Researcher: The target is the phosphohistidine phosphatase SixA from Lentisphaera: MYLYLMRHGRALALEESNVQYDAERPLSGPGERDILVVSDFMRKMEYKPHGVFTGPFNRSRMSGEIISRELGDIPVHMDTSLLPGAGLSDVLNCLSTFDPKNQQAAMVILHEPDISYILGQLFQGEDSQYPYPIYSGDFFALRIDINKHKAMGRTLSAFSPMITRCGDHV

The starting minibinder is: RSELEDVDFSLIKNDDQVFFAFQILSEDVDSSQVLKVFLKAKADEEFIKELKKKETREEIVEFLEKFL

The predicted pose of the binder on its target:
């Protein structure tokens, strides 16, 4: 089956927002624009998930809602197992309702460092982490095999909306 | 051998932004290695400055092969 992983878009800092709690921090304007660019990439590549899974934090939920809207109202599922600290088993549990033999696709919105560990485990084994940062809005399209003892993955493509901007750091 | 031969790298330039992407085109490519090169390249500010100057896929691939 196909698995699309994305780190949520850049959120406002607490001091930049009118919210009291970290979980409530909304996406920044640039963060929202990055997710729109990722949705354009997904549309061009014909990456259409059958469901989008988000955590309960606003930056995760808002990222998934933008993707859903832009790709034609894809069903969105909020899952508390996708709070910061989510592991590969939590991602695989989100996929349990999908049939791998039917070429179904799911998208999961993750936090860092969770997405680094999950990618590492799919390609390099347990307790692995890629040594390089995964930035907000970074997107990965994978083909995964979950019929084995462990899930194993192969990357099909990746997209980074934050590679460079005028005045921005990578 | 060319480990990037069947990988389509692209830069998408829009006003004051540059986006970076890849697509793997064959089953013979080591996708884990391509992903490492991608992540390493975009984390390096000096490398990104040079990558932004590239205009063709061939130029991008030649430049990225330095990470192999």

Modeller: All structures and binding outcomes here are computed predictions, not experimental measurements.

Researcher: What do the binder substitutions A43K and I48V do?

Modeller: Predicted affinity decreases. K43 rests against target P133 as the alanine does, so its added length and charge find no new partner. The shorter V48 trades target I163 for M162. The binder gains a few contacts elsewhere, and the cause of the decline is unclear. The starting design remains the parent.

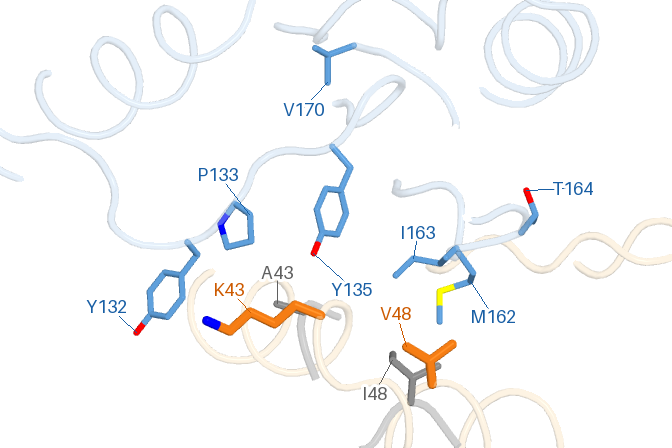
A43K and I48V near target P133, M162 and I163, with old side chains gray, new ones orange and target residues blue. In every panel, a dashed line is a polar contact in that particular model; the discussion ignores those that don't recur across predictions.

Researcher: What about Q17I, I24M, E27D and D28R?

Modeller: Predicted binding is greatly reduced, and the variant has no reliable pose. In the parent, binder I24 pairs its backbone with target L156, and E27 forms salt bridges with target R143 and R154. A shorter aspartate might not reach those arginines, and R28 could repel them. Binder Q17 only grazes the target.

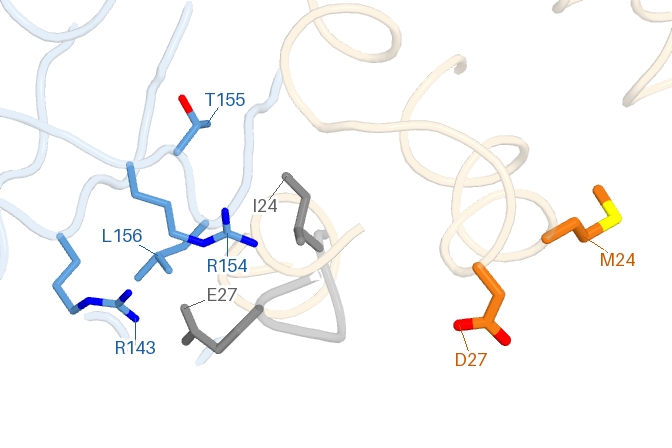
I24M and E27D laid onto the parent's pose, beside target R143, R154 and L156.

Researcher: And I24T with F38M?

Modeller: The modelled interaction gets much weaker, with no dependable placement of the binder. Threonine could in principle keep the backbone bond to target L156, but it is less hydrophobic than isoleucine. Methionine replaces a rigid ring lying against target A158 and S160. Either might loosen the interface or the binder's own fold.

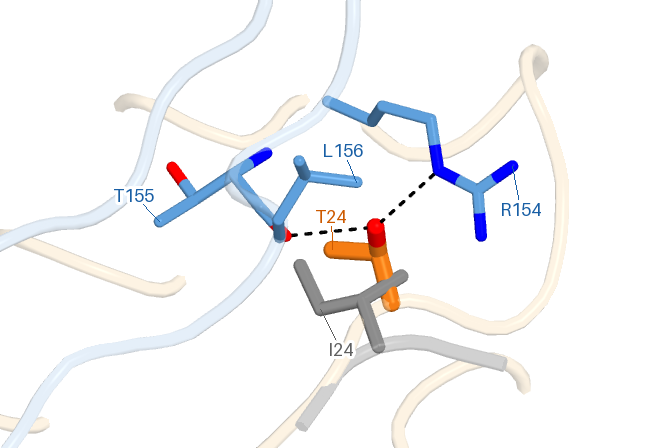
I24T beside target R154, T155 and L156.

Researcher: How does the variant with F19Y and S32D fare?

Modeller: Predicted affinity increases, and it becomes the parent. Binder Y19 keeps the phenylalanine's packing on target V37, F159 and P161 and adds a hydrogen bond to target D34. Tyrosine seems well suited to a hydrophobic patch with an acidic rim. Binder D32 keeps the serine's hydrogen bond to target Y130 and adds a backbone bond there, though the F123 contact goes. Binder V18 also gains backbone pairing with target M162. The two substitutions' contributions cannot be separated.

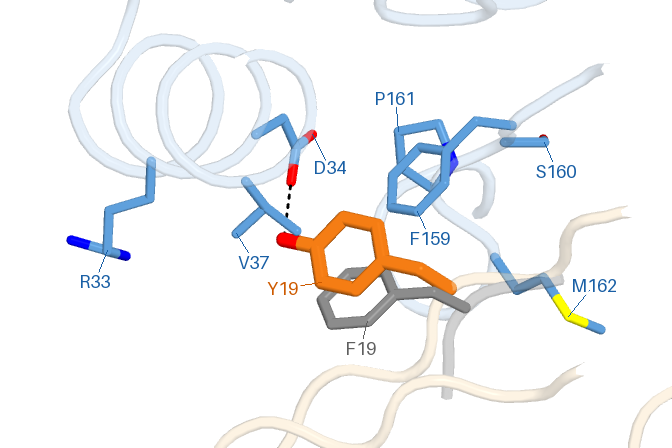
F19Y among target D34, V37, F159 and P161.

Researcher: What happens with D16E, F22M, Q23M and K36M?

Modeller: This set is expected to reduce affinity sharply, and no clear pose emerges. It removes the binder's F22 ring from target T155, S157 and A158, a plausible cost in the middle of the paired strand. Binder Q23, against target M45, and K36, against target Y130 and Y132, change too, while D16 has no steady contact to lose.

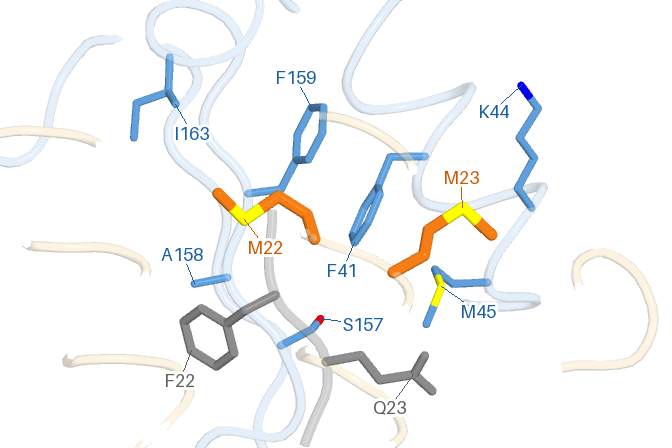
F22M and Q23M near target M45, S157 and A158.

Researcher: What do A21S, F22Y, Q23V and K52L give?

Modeller: Predicted binding is improved, and all four carry forward into the new parent. Binder Y22 keeps a ring against target S157 and A158, keeps the backbone pairing, and now hydrogen-bonds to target T155. Binder V23 contacts target F41 and S157 as well as the glutamine's partner, M45. Valine favors strands and suits that largely hydrophobic patch. Binder S21 retains target F159 but loses F41, and L52 just brushes target M162 and I163. The gain belongs to the set as a whole.

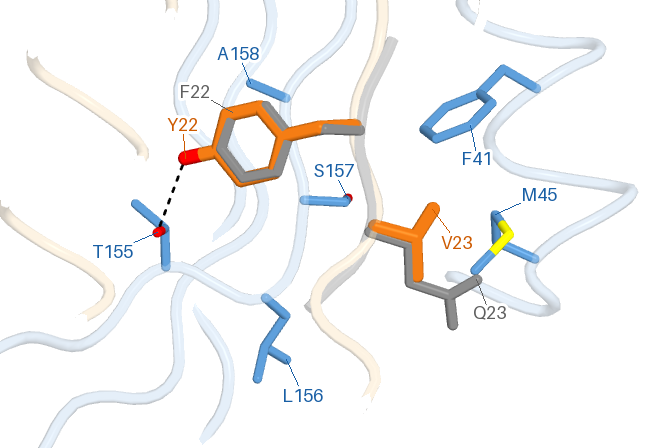
F22Y and Q23V beside target F41, M45, T155 and S157.

Researcher: How about D16H, F20H, I24L and A43P?

Modeller: Predicted affinity decreases steeply, and the binder's position becomes uncertain. Binder F20 and I24 pair with the backbone of target S160 and L156, and F20 also lies against target M162. A more polar histidine or a less strand-favoring leucine may unsettle that strand. Proline could distort the binder's first helix where A43 meets target Y132 and P133.

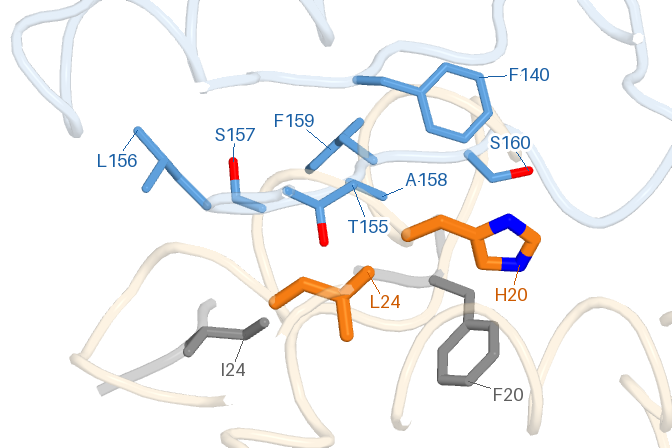
F20H and I24L laid onto the parent's pose, along target L156 to S160.

Researcher: And N14Y, F20Q, I48L and K49Y?

Modeller: The modelled interaction gets far weaker, which the contacts explain poorly. Binder Q20 keeps the phenylalanine's contacts with target S160 and M162, Y14 gains packing on target R33 and V37, L48 adds target T164, and Y49 finds no steady partner. Binder A43 does lose target Y132 and P133, and D32 loses target F123. Perhaps the F20 ring supports the binder's own fold.

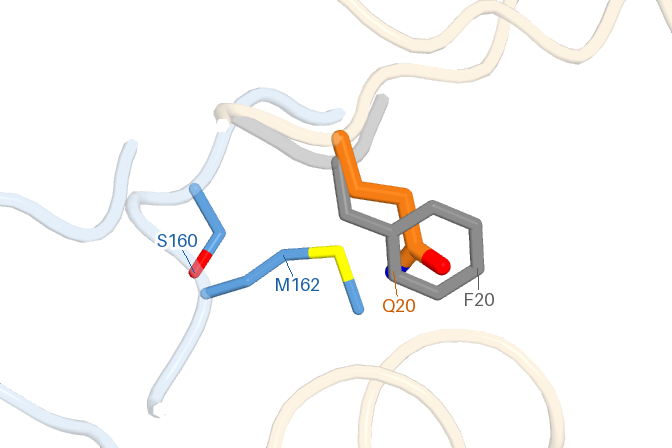
F20Q beside target S160 and M162.

Researcher: What is the effect of Q17T, E27S, S31A and L35Q?

Modeller: Predicted binding is strongly reduced. Binder S27 gives up the salt bridges to target R143 and R154, leaving a backbone bond to R154. Binder A31 loses the serine's hydrogen bonds to target T155. Q35 gains a bond to that threonine, but puts a polar amide among target F123, Y130 and F140, where leucine probably fits better. Binder T17 loses the glutamine's bond to target I163, and the Y22 bond to target T155 and D32 bond to target Y130 also disappear.

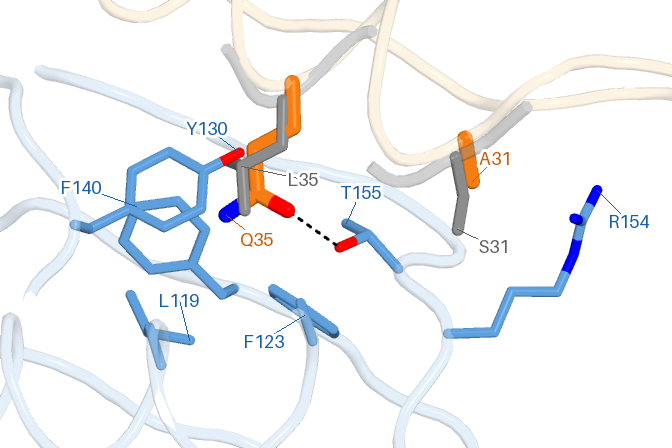
L35Q and S31A near target F123, Y130, F140 and T155.

Researcher: What about Q17K with I48V?

Modeller: Predicted binding is essentially unchanged, so the parent stays. Binder K17 exchanges the glutamine's hydrogen bond and packing at target I163 for a salt bridge with target D34, possibly an even trade. Binder V48 touches target M162 just as isoleucine does.

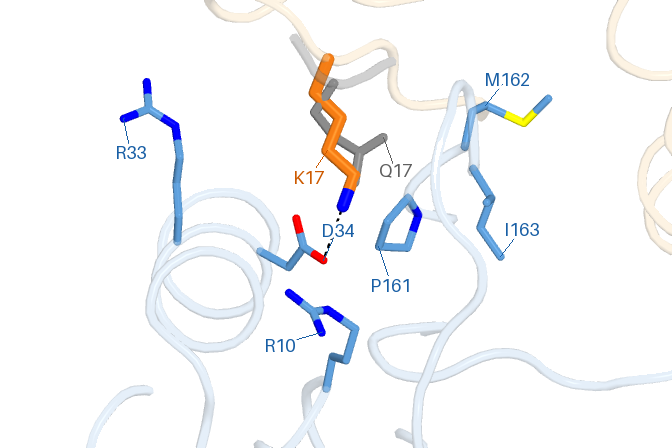
Q17K near target D34 and I163.

Researcher: How do Y19K, F20V, E27K and A43Y do together?

Modeller: They are expected to reduce affinity greatly, and no trustworthy pose is found. Binder K27 would face target R143 and R154 with like charge. The strand loses the Y19 ring from target V37, F159 and P161 and the F20 ring from target M162. Binder Y43 also brings much more bulk to the spot beside target Y132 and P133. Any of these could contribute.

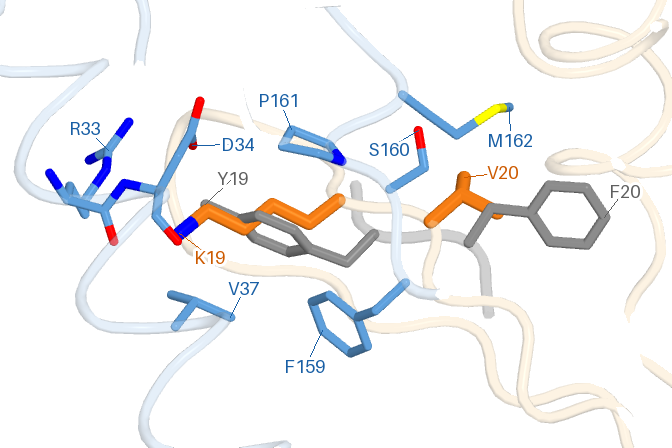
Y19K and F20V laid onto the parent's pose, near target D34, V37, F159 and M162.

Researcher: And I24E, S31A, K40I and L51I?

Modeller: Predicted affinity again decreases sharply, without a well-defined complex. Binder E24 puts a charge in place of a hydrophobic residue where the strand pairs with target L156, and A31 lacks the hydroxyl that bonds to the backbone of target T155. Binder K40 and L51, which contact target Y132 and M162 respectively, both become isoleucine, which is less suited to helices.

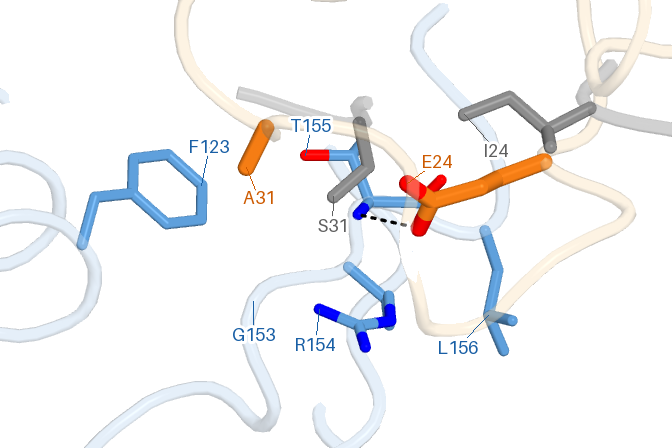
I24E and S31A beside target R154, T155 and L156.

Researcher: What comes of V23I, F38S, K40L and I48L?

Modeller: The modelled interaction gets much weaker, and the binder has no settled pose. F38S is the most drastic substitution and could leave a hollow against target A158 and S160. The others alter the binder's contacts with target F41, M45, Y132 and M162, so the serine is only a suspect.

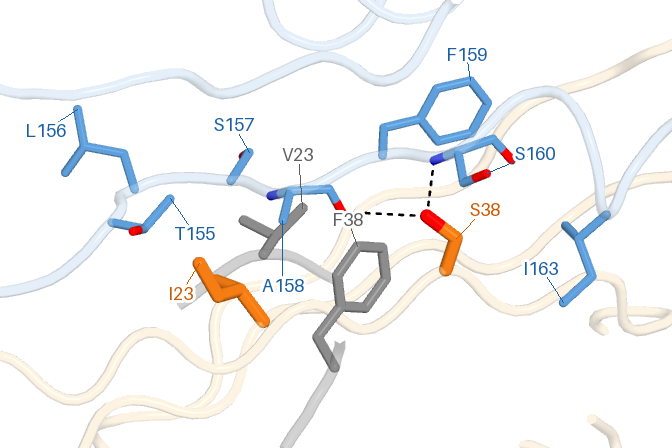
V23I and F38S near target S157, A158 and S160.

Researcher: What about Y22E, D32A, F38L and I48V?

Modeller: Predicted binding is heavily reduced, with no credible pose. Binder E22 removes the ring from target S157 and A158, A32 cannot make a side-chain hydrogen bond to target Y130, and L38 is smaller than the phenylalanine beside target A158 and S160. I48V seems the least likely cause, since this parent tolerates it alongside Q17K.

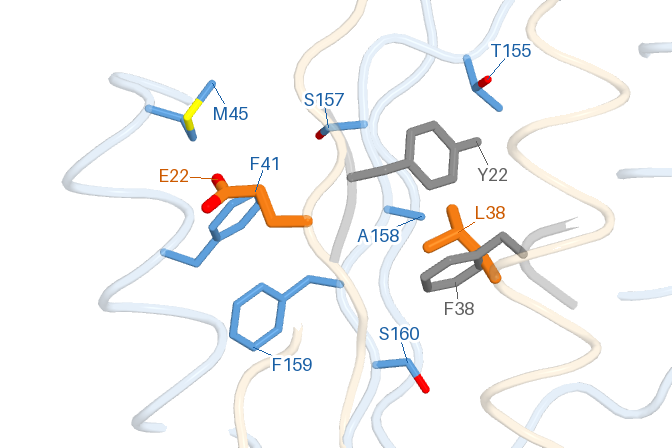
Y22E and F38L laid onto the parent's pose, near target T155, S157, A158 and S160.

Researcher: How does V23I with L52K compare with the parent?

Modeller: Predicted affinity decreases. Although larger than valine, binder I23 touches only target M45 and loses F41 and S157, which suggests that shape matters here as well as hydrophobicity. Restoring binder K52 gives packing on target M162, but binder K42 loses its own contact there, and A43 loses target Y132.

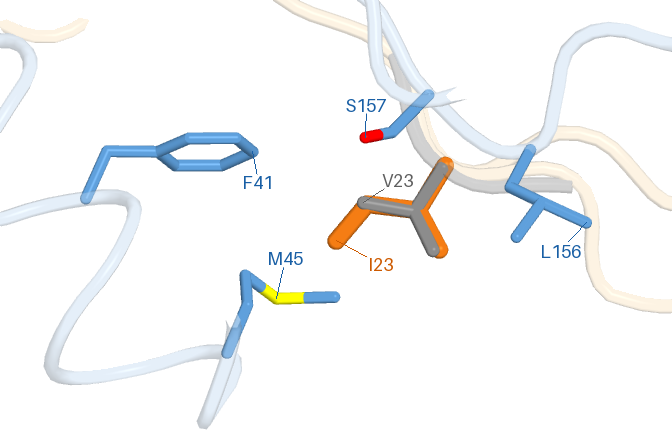
V23I beside target F41, M45 and S157.

Researcher: And D16M with D32M?

Modeller: The pair is expected to reduce affinity. Binder M32 still lies against target F123, but only a backbone bond to target Y130 remains in place of the aspartate's side-chain bond. Binder M16 merely grazes target T164. Binder K36, K42 and A43 each lose packing too, hinting that the first helix sits less snugly.

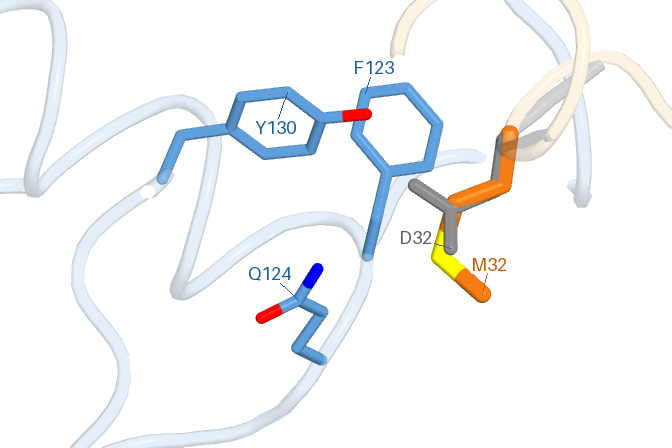
D32M near target F123, Q124 and Y130.

Researcher: What do D16N, Q17H, F38Y and L39K do?

Modeller: Predicted binding is greatly reduced, and the complex cannot be modelled reliably. Binder K39 would put a charge where leucine nestles among target Y130, Y132 and F140, which is probably costly. The hydroxyl of binder Y38 may not fit beside target A158 and S160, and H17 replaces the glutamine bonded to target I163.

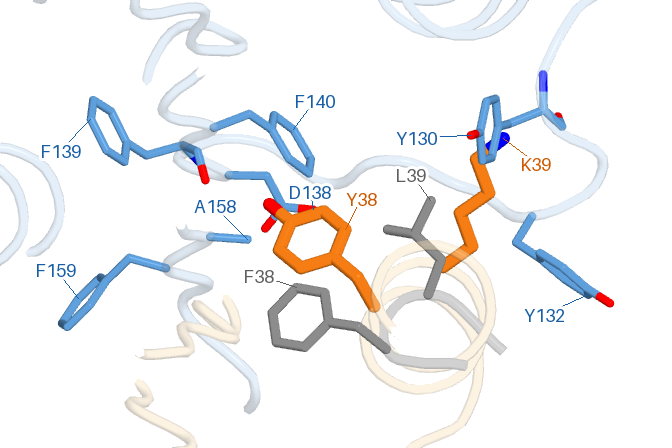
F38Y and L39K laid onto the parent's pose, near target Y130, Y132, F140 and A158.

Researcher: How about D16I with L52E?

Modeller: The modelled interaction gets weaker. Binder I16 gains backbone pairing with target R165, where the aspartate has no steady partner, but V18 loses its pairing with target M162 and Y19 loses target D34. This end of the strand seems to rearrange at the expense of existing bonds. Binder E52, like the leucine, makes only glancing contact, now with target T164 and R165.

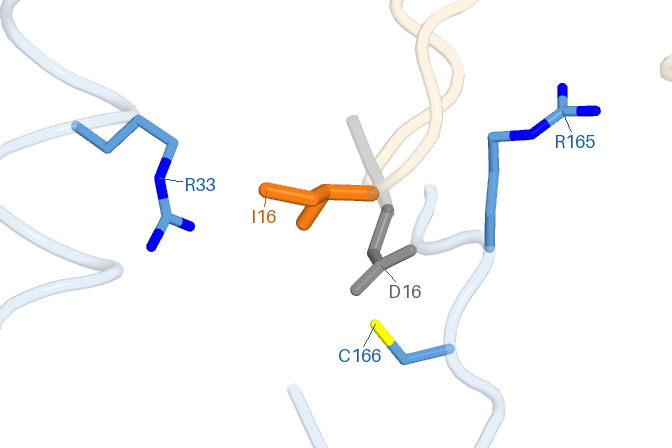
D16I near target R33, R165 and C166.

Researcher: And Q17E with L39G?

Modeller: Predicted affinity decreases greatly. Binder G39 has only a backbone bond to target Y130 in place of leucine's packing on Y130, Y132 and F140, and glycine tends to destabilize helices. Binder E17 leaves target I163 for salt bridges with target R33 and R165, but sits close to the like-charged target D34. The bonds from binder Y19 to target D34 and from V18 to target M162 vanish as well.

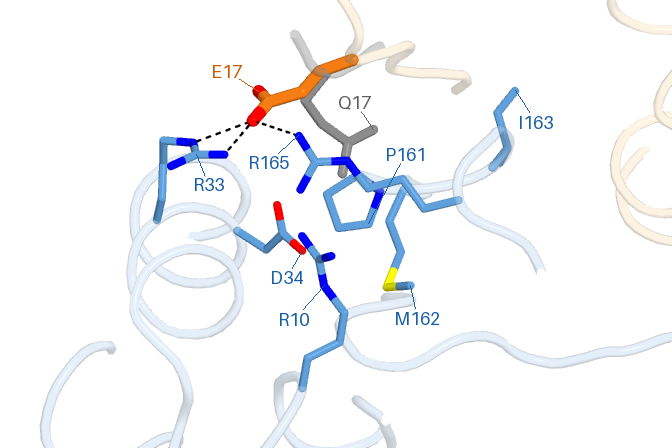
Q17E among target R33, D34 and R165.

Researcher: Which design is best overall?

Modeller: The one carrying F19Y, A21S, F22Y, Q23V, S32D and K52L. Its predicted binding is greatly improved over the start, and its interface is modelled with confidence. The sequence is: RSELEDVDFSLIKNDDQVYFSYVILSEDVDSDQVLKVFLKAKADEEFIKELLKKETREEIVEFLEKFL

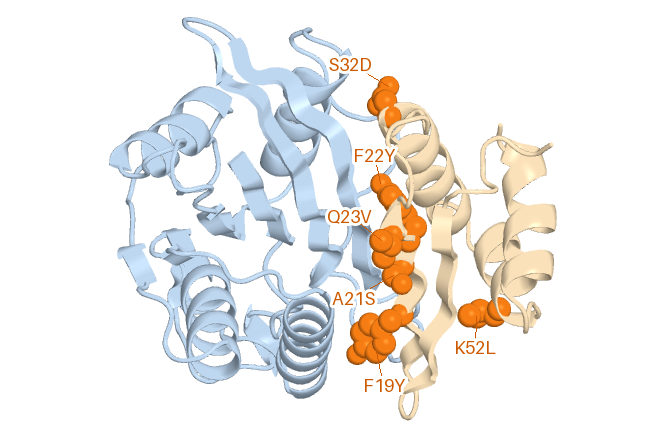
The final complex, with the target pale blue, the binder pale orange and side chains that differ from the start as orange spheres.

Researcher: What does this target want from a binder?

Modeller: The predictions favor a strand, binder positions 18 to 24, paired with the target backbone from L156 to M162. Along it they favor tyrosines at 19 and 22, combining ring packing with hydrogen bonds to target D34 and T155, and a compact valine at 23 against target F41 and M45. Beyond the strand, they favor an acidic E27 facing target R143 and R154.

In the binder's first helix, they favor hydrogen-bonding side chains at 31 and 32 for target T155 and Y130, leucines at 35 and 39 against the aromatic patch around target Y130 and F140, and F38 over target A158 and S160. Binder K42 supplies a salt bridge to target D138, while positions 17 and 48 show some tolerance.

The predictions disfavor polar or tiny replacements for those leucines, loss of the rings at 19 and 22, and loss of the glutamate at 27. Every variant that replaces binder F20, I24 or F38 also has much weaker predicted binding. Since substitutions always come in groups, these preferences for individual positions remain inferences.